# Nanobody substitutions at an interface with vacuolar ATP synthase subunit E

The target was subunit E of the vacuolar ATP synthase from Agaricomycotina, a component of the peripheral stalks of this proton pump. The site comprised several β-strands, their neighbouring loops and part of a helix.

Target sequence: MASRGLSEEEALTEMNKMVAFIKQEAQEKAREIKAKLVKQEQQAIDAQYEKKRKGAEVAQKIAQSNLTNKARLRLLSRREEHLQDLFSTARSAISSLSQDSDRYTKFLEDVILQGFLSILEPEVKVFSRPQDVNTAKVAASRAAEGYKSISGKSVSFTVEGTLSGDLAGGVKLISGSNRISLDNTLDERLRLLEDRMLPEIRKDLFGINENRKFYT

Starting nanobody (VHH, 124 residues): QVQLQESGGGLVQAGGSLRLSCTTSGFTYSYGNSSWFRQAPGEEREFVGAIPALVDITDYADSVKGRFTISRDNAKNTFYLQMNSLKTEDTAVYYCAKAGNTIYIDREENYKYWGQGTQVTVSS

Backbone model:
């Protein structure tokens, strides 16, 4: 009646239009209610499906991250084993250096001279293994001559056999002022090489530069 | 990796004594030079004393000589600072540090490994 029939007034056919209008409005309302219910049901189904899909994506990402972390930890463990084997072999070779008396005396001379040149003080204390004292005295005398030749300065020294006999060899130097300490033992030199070279050795052997903030 | 932890800090009266401990752990070389540094509020960190690796020759800052003693116990991976005749100017945060091959033992830039520090307060 409202929108269809009310714009114009006509006498005789108006009643038939009114009946048709009421029927048509009832059908339109029924269709609107049905469409609203179907849309609401579809939206609820879509929301439930989206929640399950996001949960599965999160679970998959967590599982992938865990698998990647386990694989990385396995690789790092194998790399560490190989590096320990390599440096264990190097420690064994260095430990046998003192069996070659001429080479060992020259080695001691070189590291004592390096120590004199690094310290640049008139007095230096040299420490060796108990078994190396006589060899170290000879090496230090030669190093003092080399120091004078290179620097133009004289150095006086003492040699004491107070380092552990279990060390691989070498010497430790302390300045006369006690303010400068230099560890030129074979054990410390290998450790310094291990620390300096571990990133490069890992790169050369494994081709991957791993996360540097977790240095060992 | 080397980890260092200080302990034994606290409040003490002037003329009193206190003993700090530094416990070390990790795979890294344990024979490095062992030292103590301190930092008073608003000041730079200063050297207190050191005990080099492999030898028992200690050295100290002039301000603490005769009052402070450094020792170590390698079996416990621990080194100590015994502080006697404490003065109010000894009030500071005390840090332990370790280095492997250090040419100048009194320079903080030569130390790779540091503890978190422990507060020592000397009341008058």
């Amino acid at each position: 009646m409202a929108s269809r029939g009310l714009s114009e007034e006509e006498a005789l056919t108006e009643m038939n239009k009114m009946v048709a209008f009421i029927k048509q409005e009832a059908q339109e309302k029924a269709r609107e209610i049905k469409a609203k219910l179907v849309k609401q049901e579809q939206q609820a189904i879509d929301a439930q499906y989206e929640k399950k899909r996001k949960g599965a994506e999160v679970a998959q990402k967590i599982a992938q991250s865990n698998l990647t972390n386990k694989a990385r930890l396995r690789l790092l463990s194998r790399r560490e084993e190989h590096l320990q084997d390599l440096f264990s072999t190097a420690r064994s070779a260095i430990s046998s250096l003192s069996q070659d008396s001429d080479r060992y005396t020259k080695f001691l001379e070189d590291v004592i001279l390096q120590g004199f040149l690094s310290i640049l003080e008139p007095e230096v204390k040299v420490f060796s293994r108990p078994q190396d004292v006589n060899t170290a005295k000879v090496a230090a005398s030669r190093a003092a001559e080399g120091y004078k030749s290179i620097s133009g300065k004289s150095v006086s020294f003492t040699v004491e056999g107070t380092l552990s006999g279990d060390l691989a060899g070498g010497v430790k130097l302390i300045s006369g002022s006690n303010r400068i300490s230099l560890d030129n033992t074979l054990d410390e030199r290998l450790r310094l090489l291990e620390d300096r070279m571990l990133p490069e050795i890992r790169k050369d052997l494994f081709g991957i530069n791993e996360n540097r903030k977790f240095y060992t | 990796q080397v980890q260092l932890q200080e302990s034994g800090g606290g409040l003490v009266q002037a003329g009193g004594s206190l003993r700090l401990s530094c416990t070390t752990s990790g795979f890294t070389y344990s024979y490095g030079n062992s030292s103590w540094f301190r930092q008073a509020p608003g000041e730079e960190r200063e050297f207190v004393g050191a005990i080099p690796a492999l030898v028992d020759i200690t050295d100290y800052a002039d301000s603490v000589k005769g009052r402070f003693t450094i020792s170590r116990d390698n079996a416990k991976n621990t080194f100590y600072l015994q502080m006697n005749s404490l003065k109010t100017e000894d009030t500071a945060v005390y840090y332990c540090a370790k280095a492997g091959n250090t040419i100048y033992i009194d320079r903080e830039e030569n130390y790779k490994y540091w503890g978190q520090g422990t507060q020592v307060t000397v009341s008058s």

Residues are numbered sequentially along each chain, without an antibody numbering scheme. On the target, the strands carried F127, K172, I174 and I180 to D183, the loops carried L163, N178 and R179, and the helix carried E188, R191 and L192. All structures and effects described here were computed by prediction, and none was measured. Each trial was compared with the baseline, meaning the best design up to that point.

## The CDR loops across the strands and helix

Trial 1 made the substitution I57D in binder CDR2, where the isoleucine had rested against target F127. With I57D, the predicted complex seemed more loosely bound. The variant could not be placed reliably on the target. Aspartate is short, charged and costly to remove from water, so it was probably a poor partner for an aromatic ring.

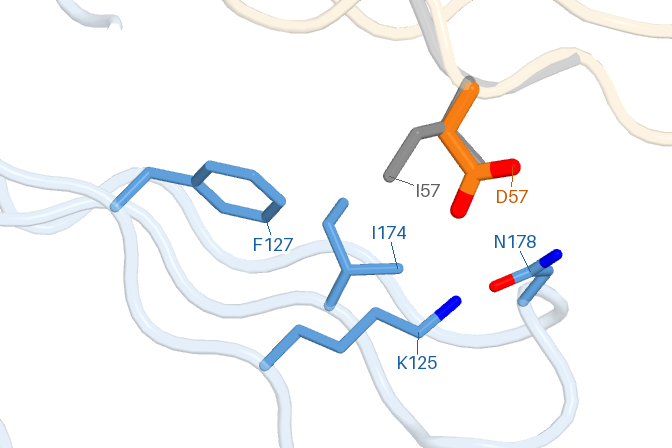
I57D overlaid on the baseline pose, with the old side chain in gray, the new one in orange and target K125, F127, I174 and N178 in blue. In every panel, a dashed line is a polar contact in that particular model; a bond that most other predictions lack is treated as absent in the text.

Trial 2 introduced N101F in CDR3. The asparagine had hydrogen-bonded to the backbone of target D183 and lain against target L192, while its own backbone bonded to target E188. Predicted binding after N101F was tentatively reduced. No dependable arrangement of the complex emerged. Phenylalanine cannot supply the side-chain hydrogen bond, and its ring may have been too bulky for this partly polar spot.

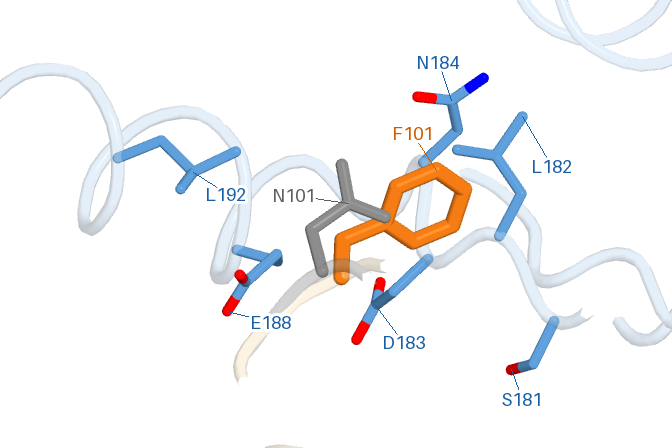
N101F overlaid on the baseline pose, with target S181, L182, D183, N184, E188 and L192.

Trial 3 tested A53I in CDR2, at an alanine whose backbone accepted a hydrogen bond from target K172. On this prediction, A53I would make binding weaker. The binder's position became uncertain. A large, β-branched side chain may have crowded the lysine or strained the backbone that received it.

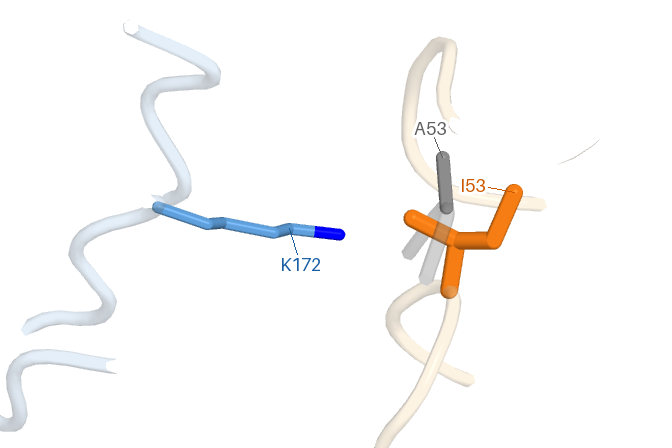
A53I beside target K172.

Trial 4 made the substitution D106E in CDR3, where the aspartate had formed a salt bridge with target R179. With this substitution made, the binder was expected to bind worse. Its contacts could not be assigned with confidence. Because glutamate retains the charge and adds only a methylene group, the result suggested that the reach and angle of the carboxylate mattered.

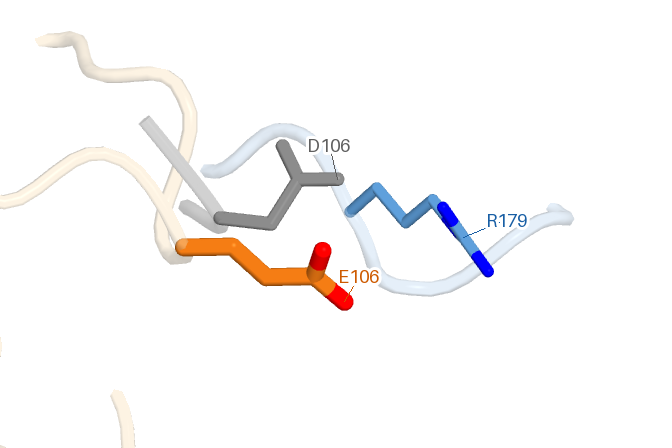
D106E beside target R179.

Trial 5 changed binder I57, the partner of target F127, to serine (I57S). The computed outcome for binding was a decline, and the binding geometry was left unresolved. Serine is uncharged, so charge alone could not account for both results at this position. Loss of nonpolar surface against the ring was the simpler shared explanation.

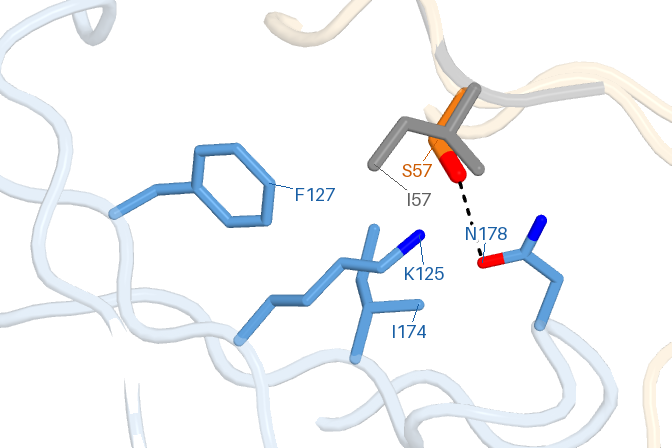
I57S with target K125, F127, I174 and N178.

Trial 6 introduced V55S in CDR2, where the valine had nestled against target F127, K172 and I174. With V55S, the modelled complex seemed less tightly bound. The binder had no well-defined placement. Valine's methyl groups suit a surface made of a ring, an isoleucine and the hydrocarbon stem of a lysine, and a small hydroxyl side chain probably covered it poorly.

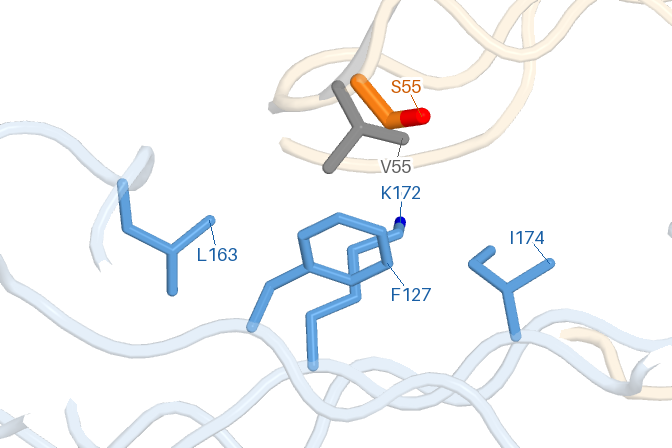
V55S overlaid on the baseline pose, with target F127, L163, K172 and I174.

Trial 7 tested S34E in CDR1, at a serine with no persistent contact with the target. Predicted binding after S34E appeared reduced, and the variant's orientation was uncertain. Interface contacts did not explain the result, although a larger, charged side chain might have disturbed the nanobody's own packing.

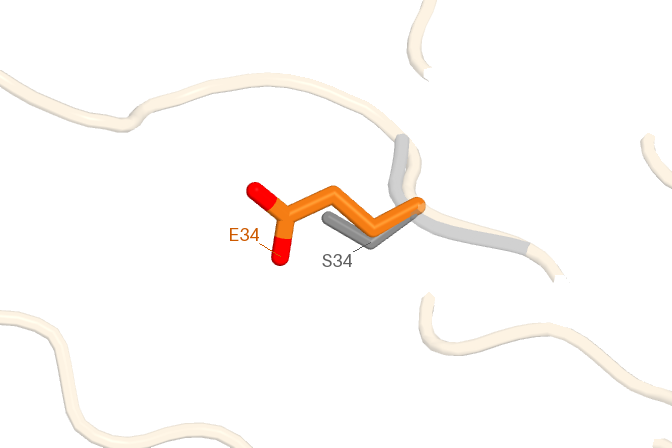
S34E overlaid on the baseline pose, with no target residue near enough to be drawn.

Trial 8 made the substitution I105V in CDR3. The isoleucine had shared a main-chain hydrogen bond with target R179 and pressed against target R179 and S181. According to the prediction, I105V would weaken binding. No reliable model of the complex resulted. Valine can form the same backbone bond, so the missing carbon probably provided useful packing.

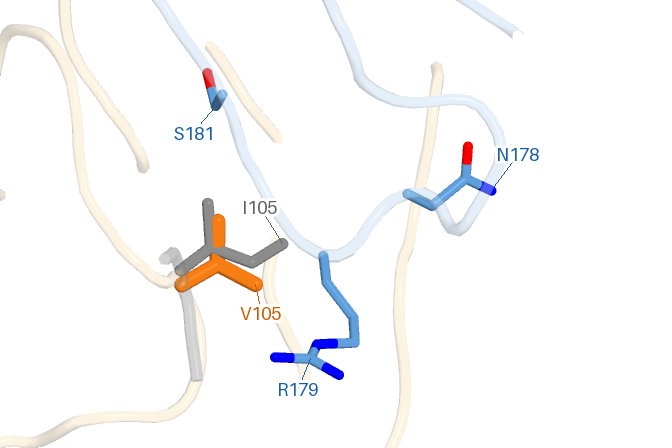
I105V with target N178, R179 and S181.

Trial 9 introduced V55K at the binder valine that touched target F127, K172 and I174. Carrying this lysine, the binder was predicted to bind worse. Where the new side chain would lie remained unclear. Repulsion from target K172 may have contributed, but the serine and lysine results together pointed to a need for a compact nonpolar residue.

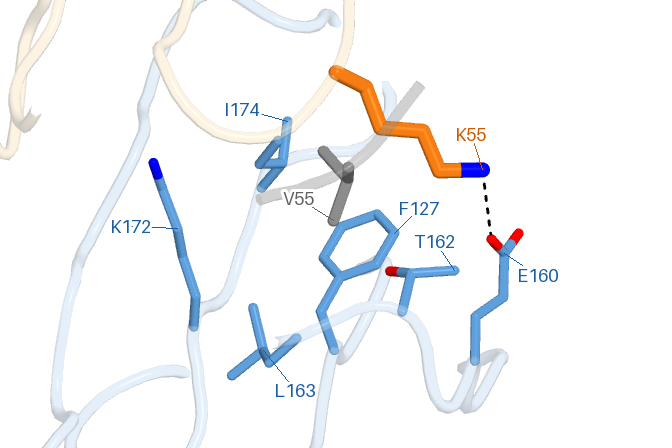
V55K with target F127, E160, T162, L163, K172 and I174.

## The CDR2 edge beside target N178

Trial 10 changed binder T58, which only grazed target N178, to tyrosine (T58Y). The predicted outcome was a decline in binding, with no trustworthy placement of the variant. So marginal a contact offered little explanation, and an indirect effect on the shape of CDR2 was possible.

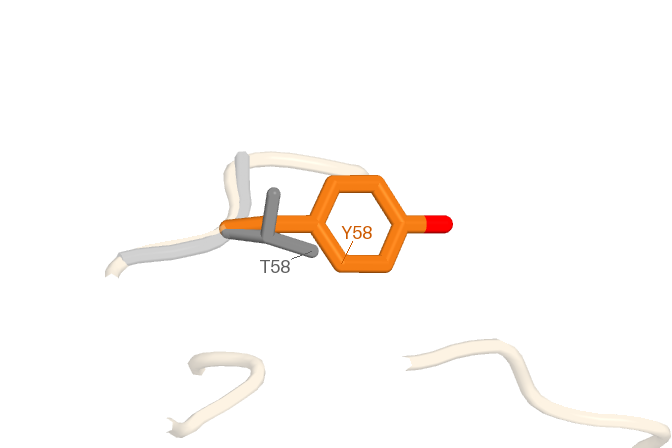
T58Y overlaid on the baseline pose, with no target residue near enough to be drawn.

Trial 11 tested T58N at the same lightly contacting threonine. With T58N, the computed complex seemed more loosely bound, and its geometry was again uncertain. Asparagine is much smaller than tyrosine, so bulk was unlikely to be the common cause. The β-branched threonine may have favored an extended backbone that positioned its binder neighbours, I57 and D59.

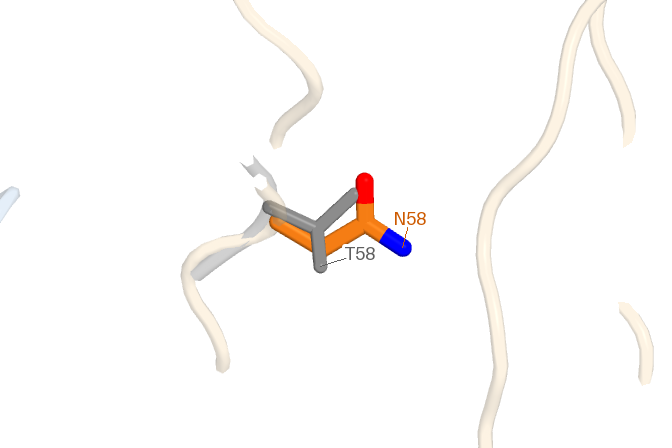
T58N overlaid on the baseline pose, with no target residue within drawing range.

## CDR3 and CDR1 around target S181 and the helix

Trial 12 introduced N101D at the CDR3 asparagine that contacted target D183, E188 and L192. Predicted binding after N101D was tentatively improved, and this variant became the baseline. In place of the earlier contacts, the aspartate formed a salt bridge with target R191, although it also lay near the like charge of target E188. The attraction apparently outweighed that repulsion. Taken with N101F, this suggested a preference for a small polar side chain, particularly an acidic one.

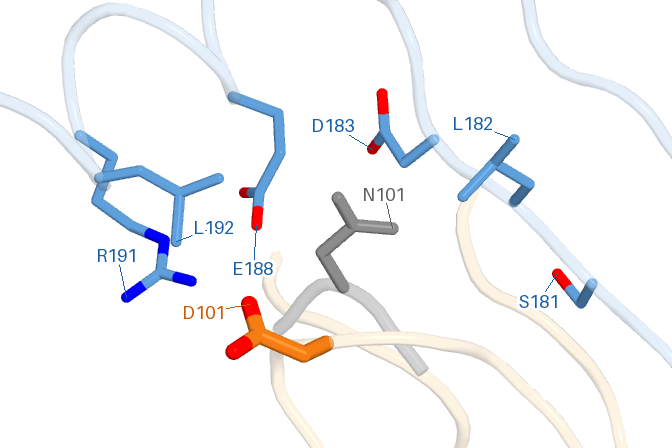
N101D with target S181, L182, D183, E188, R191 and L192.

Trial 13 added T102S to the N101D baseline, at a CDR3 threonine that only brushed target S181. On this prediction, T102S would make binding far weaker. The variant could not be positioned with confidence, and the slight original contact did not explain so large an effect. Threonine's methyl group may have helped to hold CDR3 in shape.

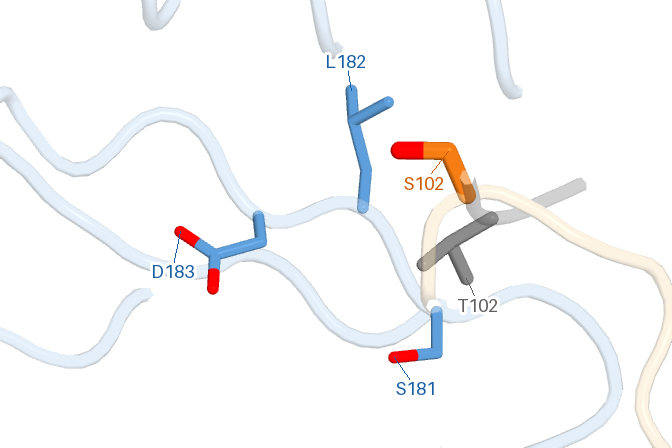
T102S with target S181, L182 and D183.

Trial 14 made the substitution N33D in CDR1, where the asparagine had hydrogen-bonded to target S181. With N33D in place, the binder was expected to bind far better, and N33D/N101D became the baseline. The aspartate kept the bond to target S181 and added a salt bridge with target K172. Elsewhere, the backbone of binder Y60 gained a hydrogen bond to target R179, while binder Y29 lost contact with target R191. The benefit probably came from adding a complementary charge with almost no change in side-chain shape.

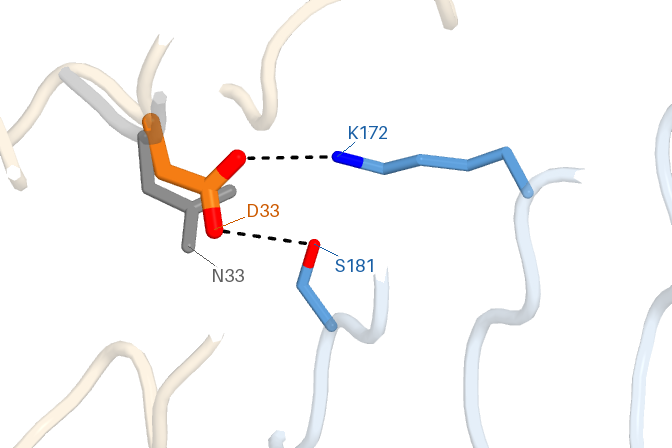
N33D with target K172 and S181.

## The surroundings of target R179, I180 and K172

Trial 15 changed binder D59 in CDR2 to leucine (D59L). The aspartate had lain against target N178 and R179 and formed a salt bridge with the latter. The computed outcome was an improvement in binding, and N33D/D59L/N101D became the baseline. Leucine touched the same target residues without the salt bridge. Target R179 also lost its hydrogen bond to binder Y60 and its packing against binder D106, although its salt bridge with D106 remained. With that charge partner available, nonpolar cover for the arginine's stem may have been worth more than another carboxylate.

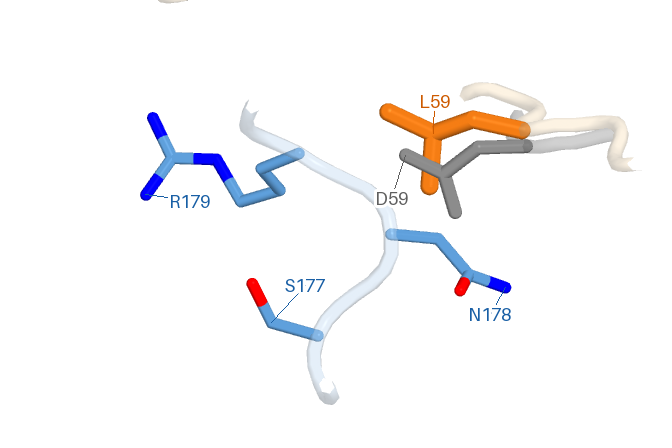
D59L with target S177, N178 and R179.

Trial 16 tested Y104T in CDR3, where the tyrosine had leaned on target I180. With Y104T, the predicted complex seemed more loosely bound. The threonine made only glancing contact with target R179 and I180, the binder shifted, and binder Y29 regained contact with target R191. The shorter side chain probably could not replace the ring's broad cover of the isoleucine.

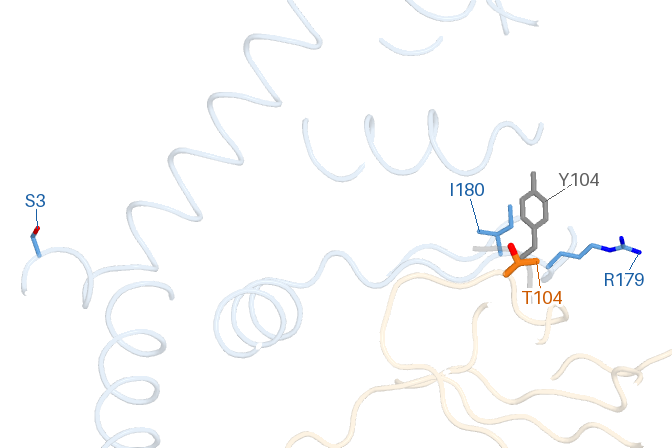
Y104T with target S3, R179 and I180.

Trial 17 introduced A53S at the CDR2 alanine whose backbone bonded to target K172. Predicted binding after A53S appeared essentially unchanged, and the baseline kept its alanine. Serine preserved the backbone bond and added a side-chain hydrogen bond to the same lysine, which may merely have replaced bonds to water. Together with A53I, this suggested that small size mattered more here than polarity.

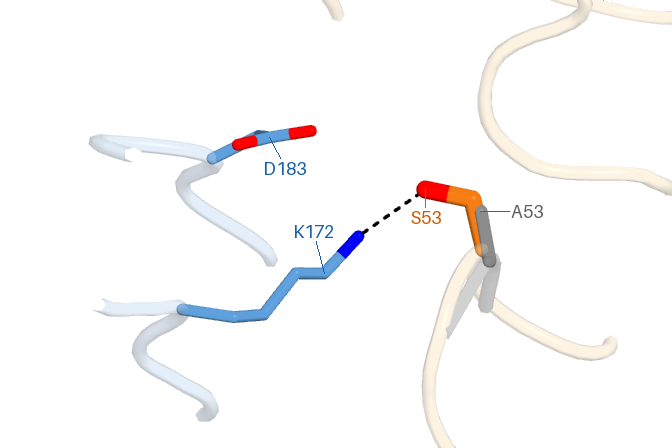
A53S with target K172 and D183.

## The interface as a whole

The best design was N33D/D59L/N101D, which had a confidently modelled interface and was predicted to bind far better than the starting nanobody. In this complex, target R191 was contacted by binder Y31 and the backbone of binder G100. The salt bridge from binder D101 seen in trial 12 was not among the final contacts, so its lasting role was uncertain.

Final sequence: QVQLQESGGGLVQAGGSLRLSCTTSGFTYSYGDSSWFRQAPGEEREFVGAIPALVDITLYADSVKGRFTISRDNAKNTFYLQMNSLKTEDTAVYYCAKAGDTIYIDREENYKYWGQGTQVTVSS

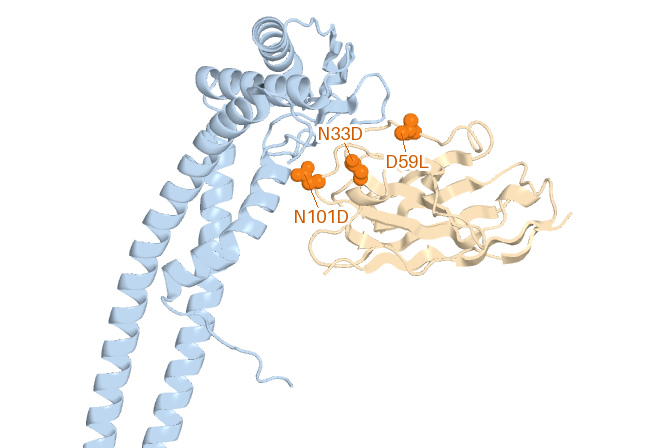
The whole final complex, with the target in pale blue, the binder in pale orange and the side chains of N33D/D59L/N101D as orange spheres.

The predictions favored a binder that covered target F127 and I174 with nonpolar CDR2 side chains, notably V55 and I57. In CDR3, the backbones of I103 and I105 paired with target S181 and R179, and the preferred side chains were isoleucine at 105 and tyrosine at 104, the latter against target I180. Aspartate was favored at binder positions near the target's basic residues: 33 by K172, 106 by R179 and, with a less certain mechanism, 101 by R191. Charge pairing was not preferred everywhere, since binder position 59 did better with leucine against target N178 and R179.

On the binder, the predictions disfavored polar or charged residues at 55 and 57, bulky ones at 53 and 101, and glutamate at 34. They also favored keeping the threonines at 58 and 102, despite their slight contact with the target. Even the conservative substitutions I105V, D106E and T102S lowered predicted binding, suggesting that side-chain length and branching needed to be matched as well as charge.